# Mutating an antibody Fv against a thioredoxin-like protein

The target is a thioredoxin-like fold domain-containing protein from Cyanophyceae.

Target sequence: MDTLNIEIIGLNTESRRLLENNVCTAVAKLGVPAKVNCNSDLGEINRRRLRCTPALIVNGQIICQGKILASKQIQSLLLESIG

Starting Fv, with the heavy and light chains each numbered sequentially: VH: EVQLVQSGPELKKPGASVKVSCKASGYTFTNSVINWVRQAPGQGLEWMGWILIASGKLTYADDFKGRFVFSLDTSVSTAYLQISSLKAEDTAVYYCERRPRSSNWGQGTLVTVSS VL: DIQVTQSPSSLSASVGDRVTITCITSTDVLTMLNWYQQKPGKVPKLLISGASNLQPGVPSRFSGSGSGTDFTLTISSLQPEDVATYYCLQSWSLLSTFGQGTKVEIK

Computed backbone of the complex, before any changes:
């Protein structure tokens, strides 16, 4: 199976950390190979033209911006990114 | 070309079991999710559940917990649906579907349960 | 479980008519709603993913719109080959749900 490339972009706030935890939980519950990277670089926010943070990016696609999704919702979104 | 080829129609008596196969080709089988969908004669589509091939993680819709079992044989790129203790109301066409990037459907397997 | 209600259950329209089918979900599903077409005697076919993304090979007279709880499939000019039952599916939760279907016929 191809490894999911997951990026979480935003300043190191409580919101970003909660999203990180929910993403890691989702990956663990699905049992999929994933690389999770967190990035606070303001250059990345501008370069990717993000309108809200924290942003969740899977395999280069912006999945969500400015929302802290629960682990179950993230599982559904990750399933949509397989393949 | 991606294909999902299902096993042929089955005629069963109540109380028997059936195992429907769904053989995948044209893509990396372990990089996919398989949905199972039921359609009783003249009725709409019912989502039965999914199985994530790489991990074997699966979920059943509430109405399909119990007698319905999803399984895999990754050595032959095949997903299975087993139905035990067959009832007349299990008479339906059963589809497998590759989710979600390129929705590919199997041709369906008619299971008829008749006294 | 997220309930999905399609309307109408059936409709009859003339060739060239604009046809609108709606799906309403019991909770916010963002844009995680797909539309399928099933012609008589055939297997279902995905038309639209993610509420509005037209699949390759699907005629441009089909379009999808909506987000949250209210979703619409539109056929801008109904053709004879569009006779089918149409289904929406929410995929927001791990327990996906089909709408009950909308049967489209030509008058």
């Amino acid at each position: 199976m191809d490894t999911l490339n997951i990026e979480i972009i935003g300043l190191n706030t409580e919101s970003r950390r909660l999203l990180e935890n929910n993403v890691c939980t989702a990956v663990a519950k699905l049992g999929v190979p994933a690389k999770v990277n967190c990035n606070s670089d303001l250059g990345e926010i501008n370069r990717r033209r993000l309108r809200c943070t924290p942003a969740l990016i899977v395999n280069g696609q912006i999945i969500c911006q400015g929302k802290i999704l629960a682990s179950k919702q993230i599982q559904s979104l990750l399933l949509e990114s397989i393949g | 070309e991606v294909q999902l080829v299902q096993s042929g129609p089955e005629l069963k008596k109540p109380g028997a079991s059936v195992k429907v196969s769904c053989k995948a080709s044209g893509y990396t089988f372990t990089n996919s999710v398989i949905n199972w969908v039921r359609q009783a004669p003249g009725q709409g589509l019912e989502w039965m559940g999914w199985i994530l091939i790489a991990s074997g993680k699966l979920t059943y819709a509430d109405d399909f917990k119990g007698r319905f079992v999803f399984s895999l044989d990754t050595s032959v790129s095949t997903a299975y649906l087993q139905i035990s203790s067959l009832k007349a109301e299990d008479t339906a066409v059963y589809y497998c579907e590759r989710r979600p990037r390129s929705s590919n459907w199997g041709q369906g397997t008619l299971v008829t349960v008749s006294s | 479980d997220i309930q999905v209600t399609q309307s109408p259950s059936s409709l009859s329209a003339s060739v060239g008519d604009r046809v609108t089918i709606t799906c309403i979900t019991s909770t916010d599903v963002l844009t995680m709603l797909n539309w399928y077409q099933q012609k008589p005697g055939k297997v279902p076919k995905l038309l639209i993913s993610g509420a509005s993304n037209l699949q390759p090979g699907v005629p441009s007279r089909f379009s999808g719109s909506g987000s949250g709880t209210d979703f619409t499939l539109t056929i801008s000019s109904l053709q004879p080959e569009d006779v089918a039952t149409y289904y929406c599916l929410q995929s927001w939760s791990l327990l996906s749900t089909f709408g009950q279907g909308t049967k489209v016929e030509i008058k």

All structures and outcomes here are computed, with each mutant judged by a predicted interface score and never by experiment.

## 1. What does heavy P100Y do in CDR-H3?

The mutant ranks far worse than the starting design, our first incumbent. Heavy P100 rests against the target's E80, but with tyrosine there the model cannot place the antibody with confidence. The large ring may simply not fit between loop and target.

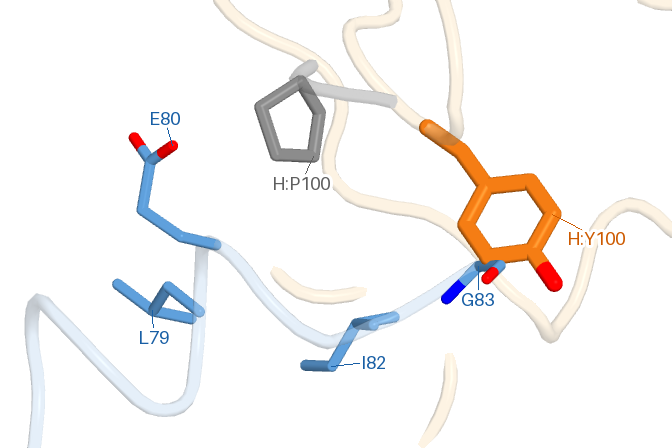
Heavy P100Y, laid onto the earlier pose near target L79, E80, I82 and G83, with the old side chain gray, the new one orange and the target's residues blue. Only one of the repeated predictions is pictured each time, with dashes for its possible hydrogen bonds; the description keeps to bonds found in a majority of the models.

## 2. How does heavy R99L fare, one position earlier?

It is far inferior by the score. Heavy R99 forms a salt bridge with the target's E80, and the leucine mutant has no reliable docking. Leucine cannot pair with a carboxylate, which may matter in this version of the loop.

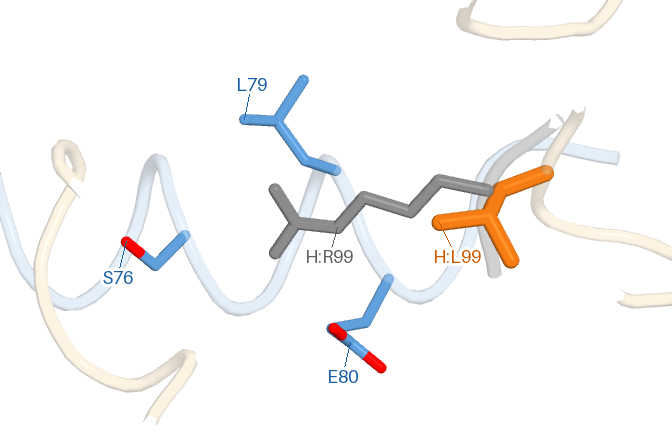
Heavy R99L, laid onto the earlier pose near target S76, L79 and E80.

## 3. What follows from heavy S55H in CDR-H2?

This mutant ranks far below the incumbent. Heavy S55 hydrogen-bonds to the backbone of the target's L30 and sits against G31. Histidine leaves the binding mode uncertain, perhaps because a ring is too bulky so close to the target's main chain.

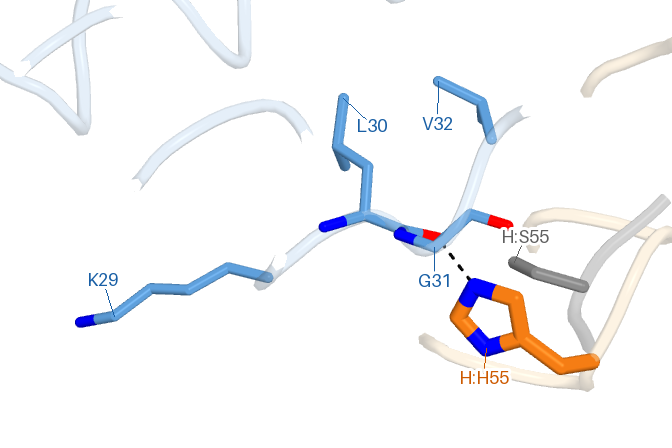
Heavy S55H beside target K29, L30, G31 and V32.

## 4. What about its neighbour, with heavy A54S?

The score finds it inferior. Heavy A54 packs against the target's M1, whereas serine only grazes G31 and V32. Light W92 also loses its backbone hydrogen bond to target S76. A small polar group is probably a poor partner for methionine.

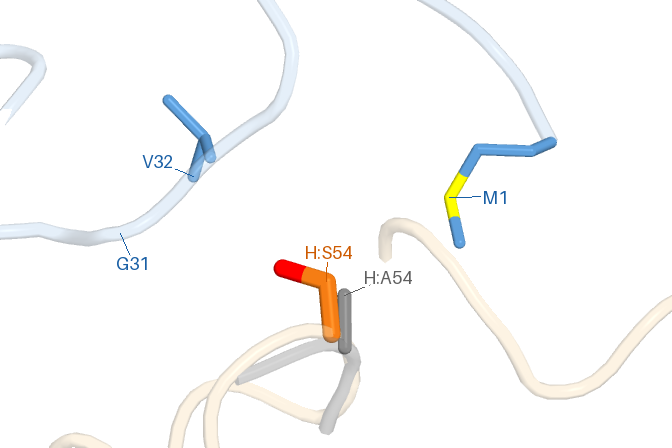
Heavy A54S near target M1, G31 and V32.

## 5. How does light L94K affect CDR-L3?

It ranks far worse. Light L94 lies against Q75 and S76 on a target helix, and its backbone hydrogen-bonds to S76. With lysine, no dependable pose emerges. Lost nonpolar packing could be responsible, as could a positive charge near the target's K72.

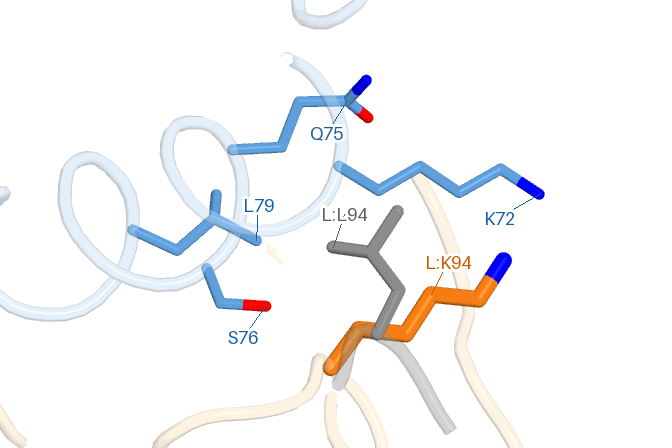
Light L94K with target K72, Q75, S76 and L79.

## 6. What comes of light M32I in CDR-L1?

The incumbent remains superior by the score. Light M32 reaches both L77 and E80 of the target, while the shorter, branched isoleucine reaches only L77. Light D28 gains a salt bridge to target K67, and light L94 a contact with K72, but the hydrogen bonds from heavy N31 to target D2 and from light W92 to target S76 disappear. Methionine's flexible reach seems to suit this helix.

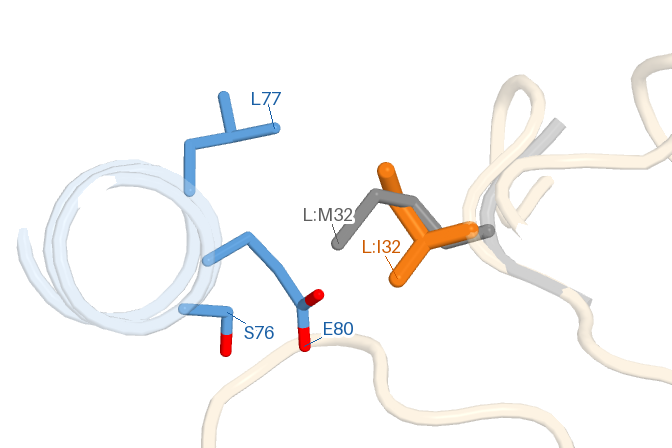
Light M32I facing target S76, L77 and E80.

## 7. Where does heavy W50V, in CDR-H2, rank?

It ranks worse. Heavy W50 packs against the target's L79, but valine makes no lasting contact, and the antibody shifts. Heavy V33 picks up L79 and heavy N31 meets target P33. However, heavy L52 leaves L79, heavy A54 leaves target M1, and heavy N31 loses its bond to target D2. Heavy K57 also approaches the like-charged target K72. The broad indole probably helps hold the pose in place.

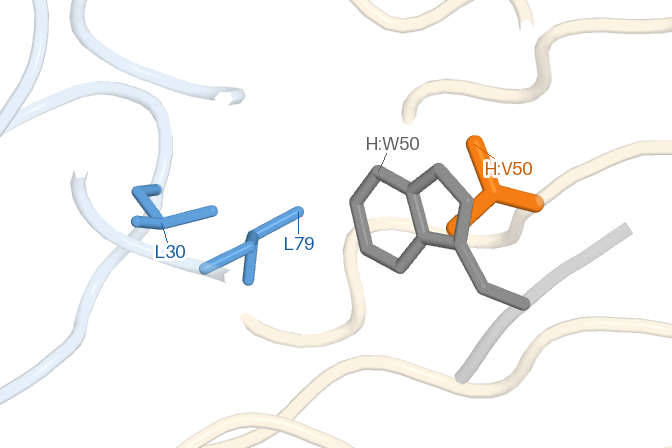
Heavy W50V near target L30 and L79.

## 8. What does heavy S55T do in CDR-H2?

This mutant is superior by the score and becomes the incumbent. Threonine keeps serine's hydrogen bond to the target's L30 backbone and its contact with G31, while light W92 loses its backbone bond to target S76. These contacts do not explain the gain. The added methyl may steady the loop without the bulk of histidine.

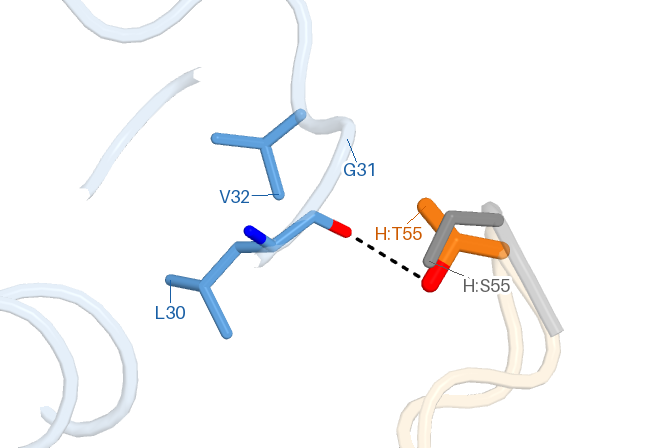
Heavy S55T beside target L30, G31 and V32.

## 9. With S55T in place, what does heavy A54Y do?

It ranks about level with the incumbent and is not kept. Tyrosine retains alanine's contact with the target's M1 and extends to P33, and heavy N31 now touches M1 too. The ring evidently has room, though the extra packing brings no clear benefit here.

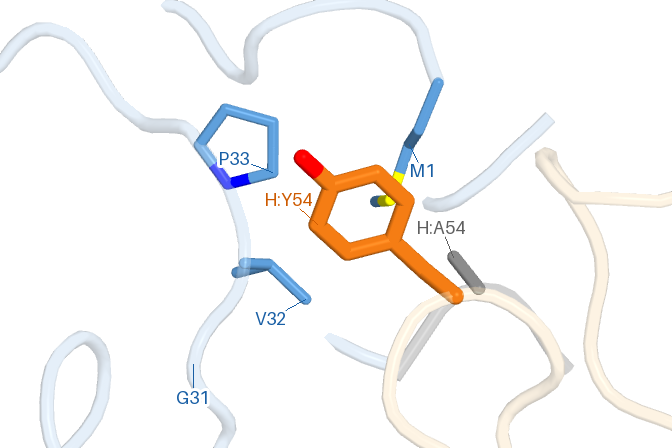
Heavy A54Y among target M1, G31, V32 and P33.

## 10. How does heavy R101K fare in CDR-H3?

The score hardly separates it from the incumbent, which stays. Heavy R101 at this stage only brushes the target's I82 and G83, and lysine packs against G83. Both side chains are long and positive, so they may serve equally well beside this loosely engaged end of the target.

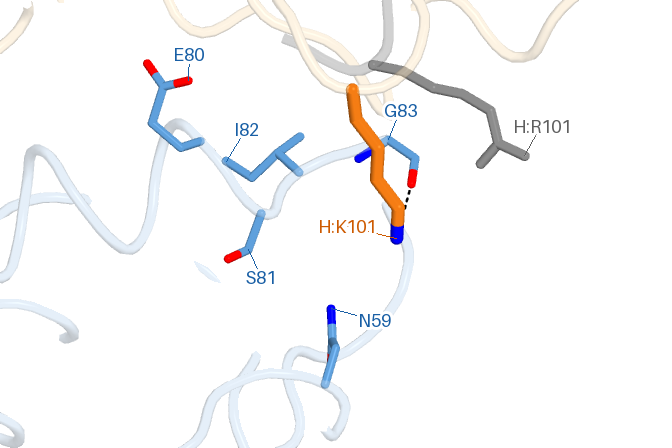
Heavy R101K near target E80, S81, I82 and G83.

## 11. What happens with heavy P100G in CDR-H3?

It ranks better, so the incumbent now carries heavy S55T and P100G. Proline packs against the target's E80 and I82, whereas glycine only skims them and L79. The gains lie elsewhere: heavy R101 forms backbone-to-backbone hydrogen bonds with target E80 and I82, and heavy V33 packs against L79. Glycine's flexibility probably lets the loop lie along the target's tail.

Heavy T55 gives up its bond to target L30, and heavy R99 its salt bridge to E80. That bridge is therefore dispensable here, and its loss may not be the whole story of R99L.

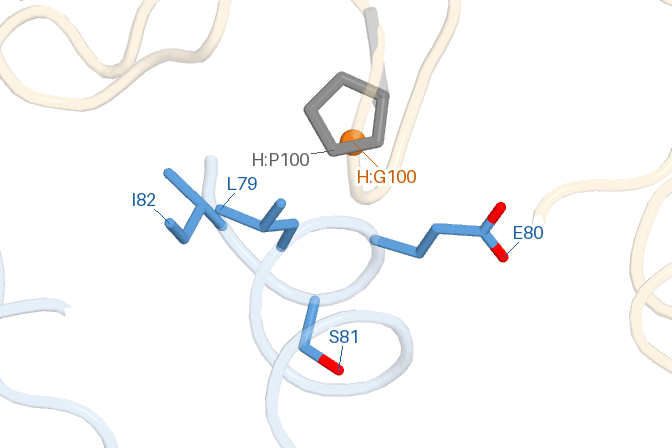
Heavy P100G alongside target L79, E80, S81 and I82.

## 12. And heavy G100S, at the same position?

Serine is inferior to glycine by the score. It too makes only faint contact with the target's E80 and I82, but heavy R101 loses both backbone bonds to them and its packing on G83. Light W92 and L94 recover contacts around target L69 and S76, which do not compensate. Even a small side chain appears to hinder the backbone pairing.

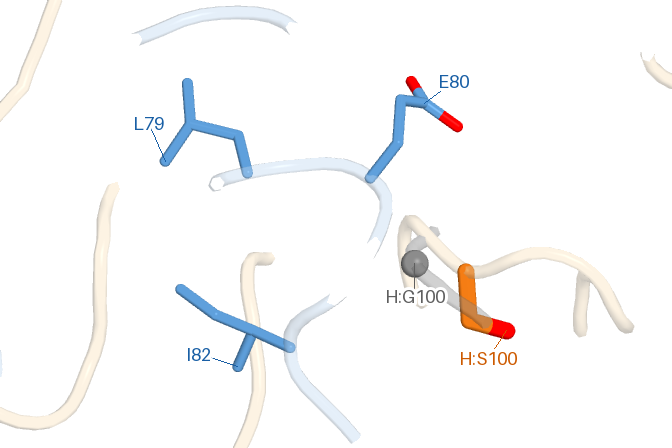
Heavy G100S with target L79, E80 and I82.

## 13. What does heavy T30R change in CDR-H1?

The mutant ranks worse. Threonine and arginine alike make only glancing contact with the target's M1, and neighbouring heavy N31 loses a hydrogen bond to the backbone of target D2. Arginine finds no charged partner and may disturb the loop.

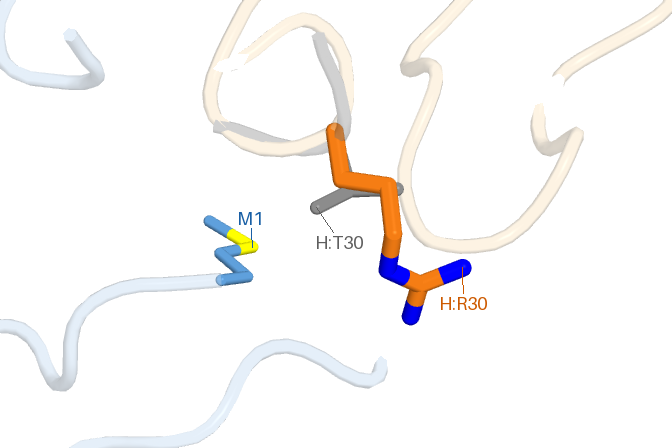
Heavy T30R near target M1.

## 14. How does heavy R101Y compare, in CDR-H3?

It is inferior by the score. Heavy R101 pairs its backbone with the target's E80 and I82, and both touches and hydrogen-bonds to G83. Tyrosine still touches G83 and pairs with its backbone, but loses the E80 and I82 bonds. Heavy R99 regains its salt bridge to E80, which is not enough. Since lysine was tolerated earlier, a flexible positive side chain may be what suits the target's C-terminus.

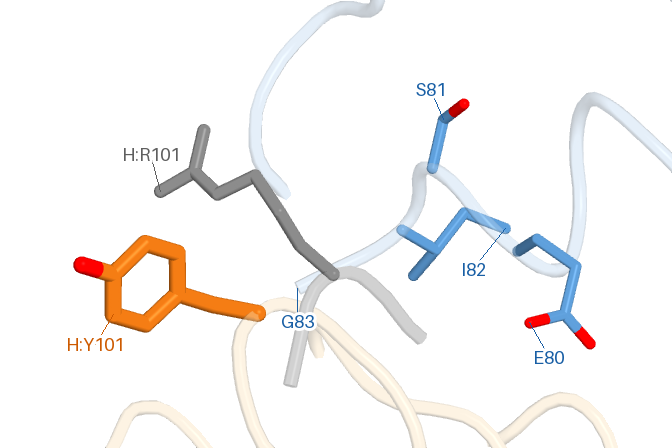
Heavy R101Y near target E80, S81, I82 and G83.

## 15. With S55T and P100G in place, what does heavy A54Y do?

This time it ranks better and is kept. Tyrosine again adds the target's P33 to alanine's contact with M1, and heavy L52 gains packing against target V32. The incumbent differs from that of mutant 9 only by P100G, so the reshaped CDR-H3 may seat the antibody where the ring is more useful. A neutral mutation can be worth retrying once the design changes.

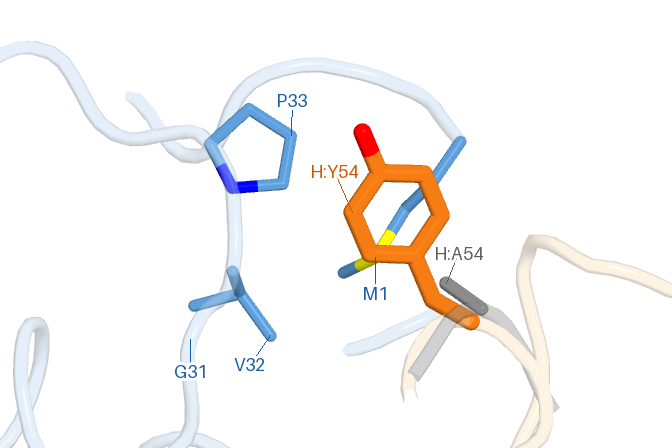
Heavy A54Y among target M1, G31, V32 and P33.

## The final design and what the target wants

The best design carries heavy A54Y, S55T and P100G. It ranks far better than the start, and its predicted interface is confident.

Final sequence: VH: EVQLVQSGPELKKPGASVKVSCKASGYTFTNSVINWVRQAPGQGLEWMGWILIYTGKLTYADDFKGRFVFSLDTSVSTAYLQISSLKAEDTAVYYCERRGRSSNWGQGTLVTVSS VL: DIQVTQSPSSLSASVGDRVTITCITSTDVLTMLNWYQQKPGKVPKLLISGASNLQPGVPSRFSGSGSGTDFTLTISSLQPEDVATYYCLQSWSLLSTFGQGTKVEIK

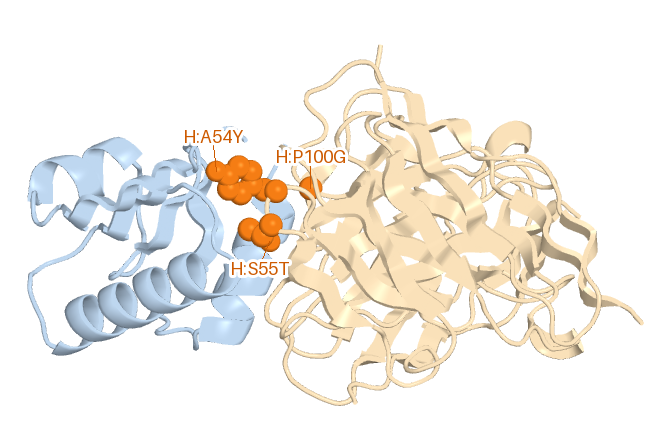
The final complex, with the target pale blue, the binder pale orange and the side chains that differ from the start as orange spheres.

The predictions favor nonpolar cover for the target's L79, supplied by heavy V33, W50 and L52, with the large ring at heavy 50 retained. Nearby, they favor tyrosine at heavy 54 against target M1 and P33, and a compact threonine at heavy 55 against G31. Heavy N31 provides a polar partner for target D2.

At the target's tail, they favor glycine at heavy 100 and arginine at heavy 101, whose backbone pairs with E80 and I82. This pairing appears to count for more than the salt bridge from heavy R99. Along the target helix from Q73 to E80, light M32, W92 and L94 provide packing, while the backbones of light S93 and L94 bond to S76.

The predictions most strongly disfavor the rings tried at heavy 55 and 100, leucine at heavy 99 and lysine at light 94. They also argue against shortening heavy W50 or light M32, serine at heavy 54 or in place of G100, arginine at heavy 30 and tyrosine at heavy 101.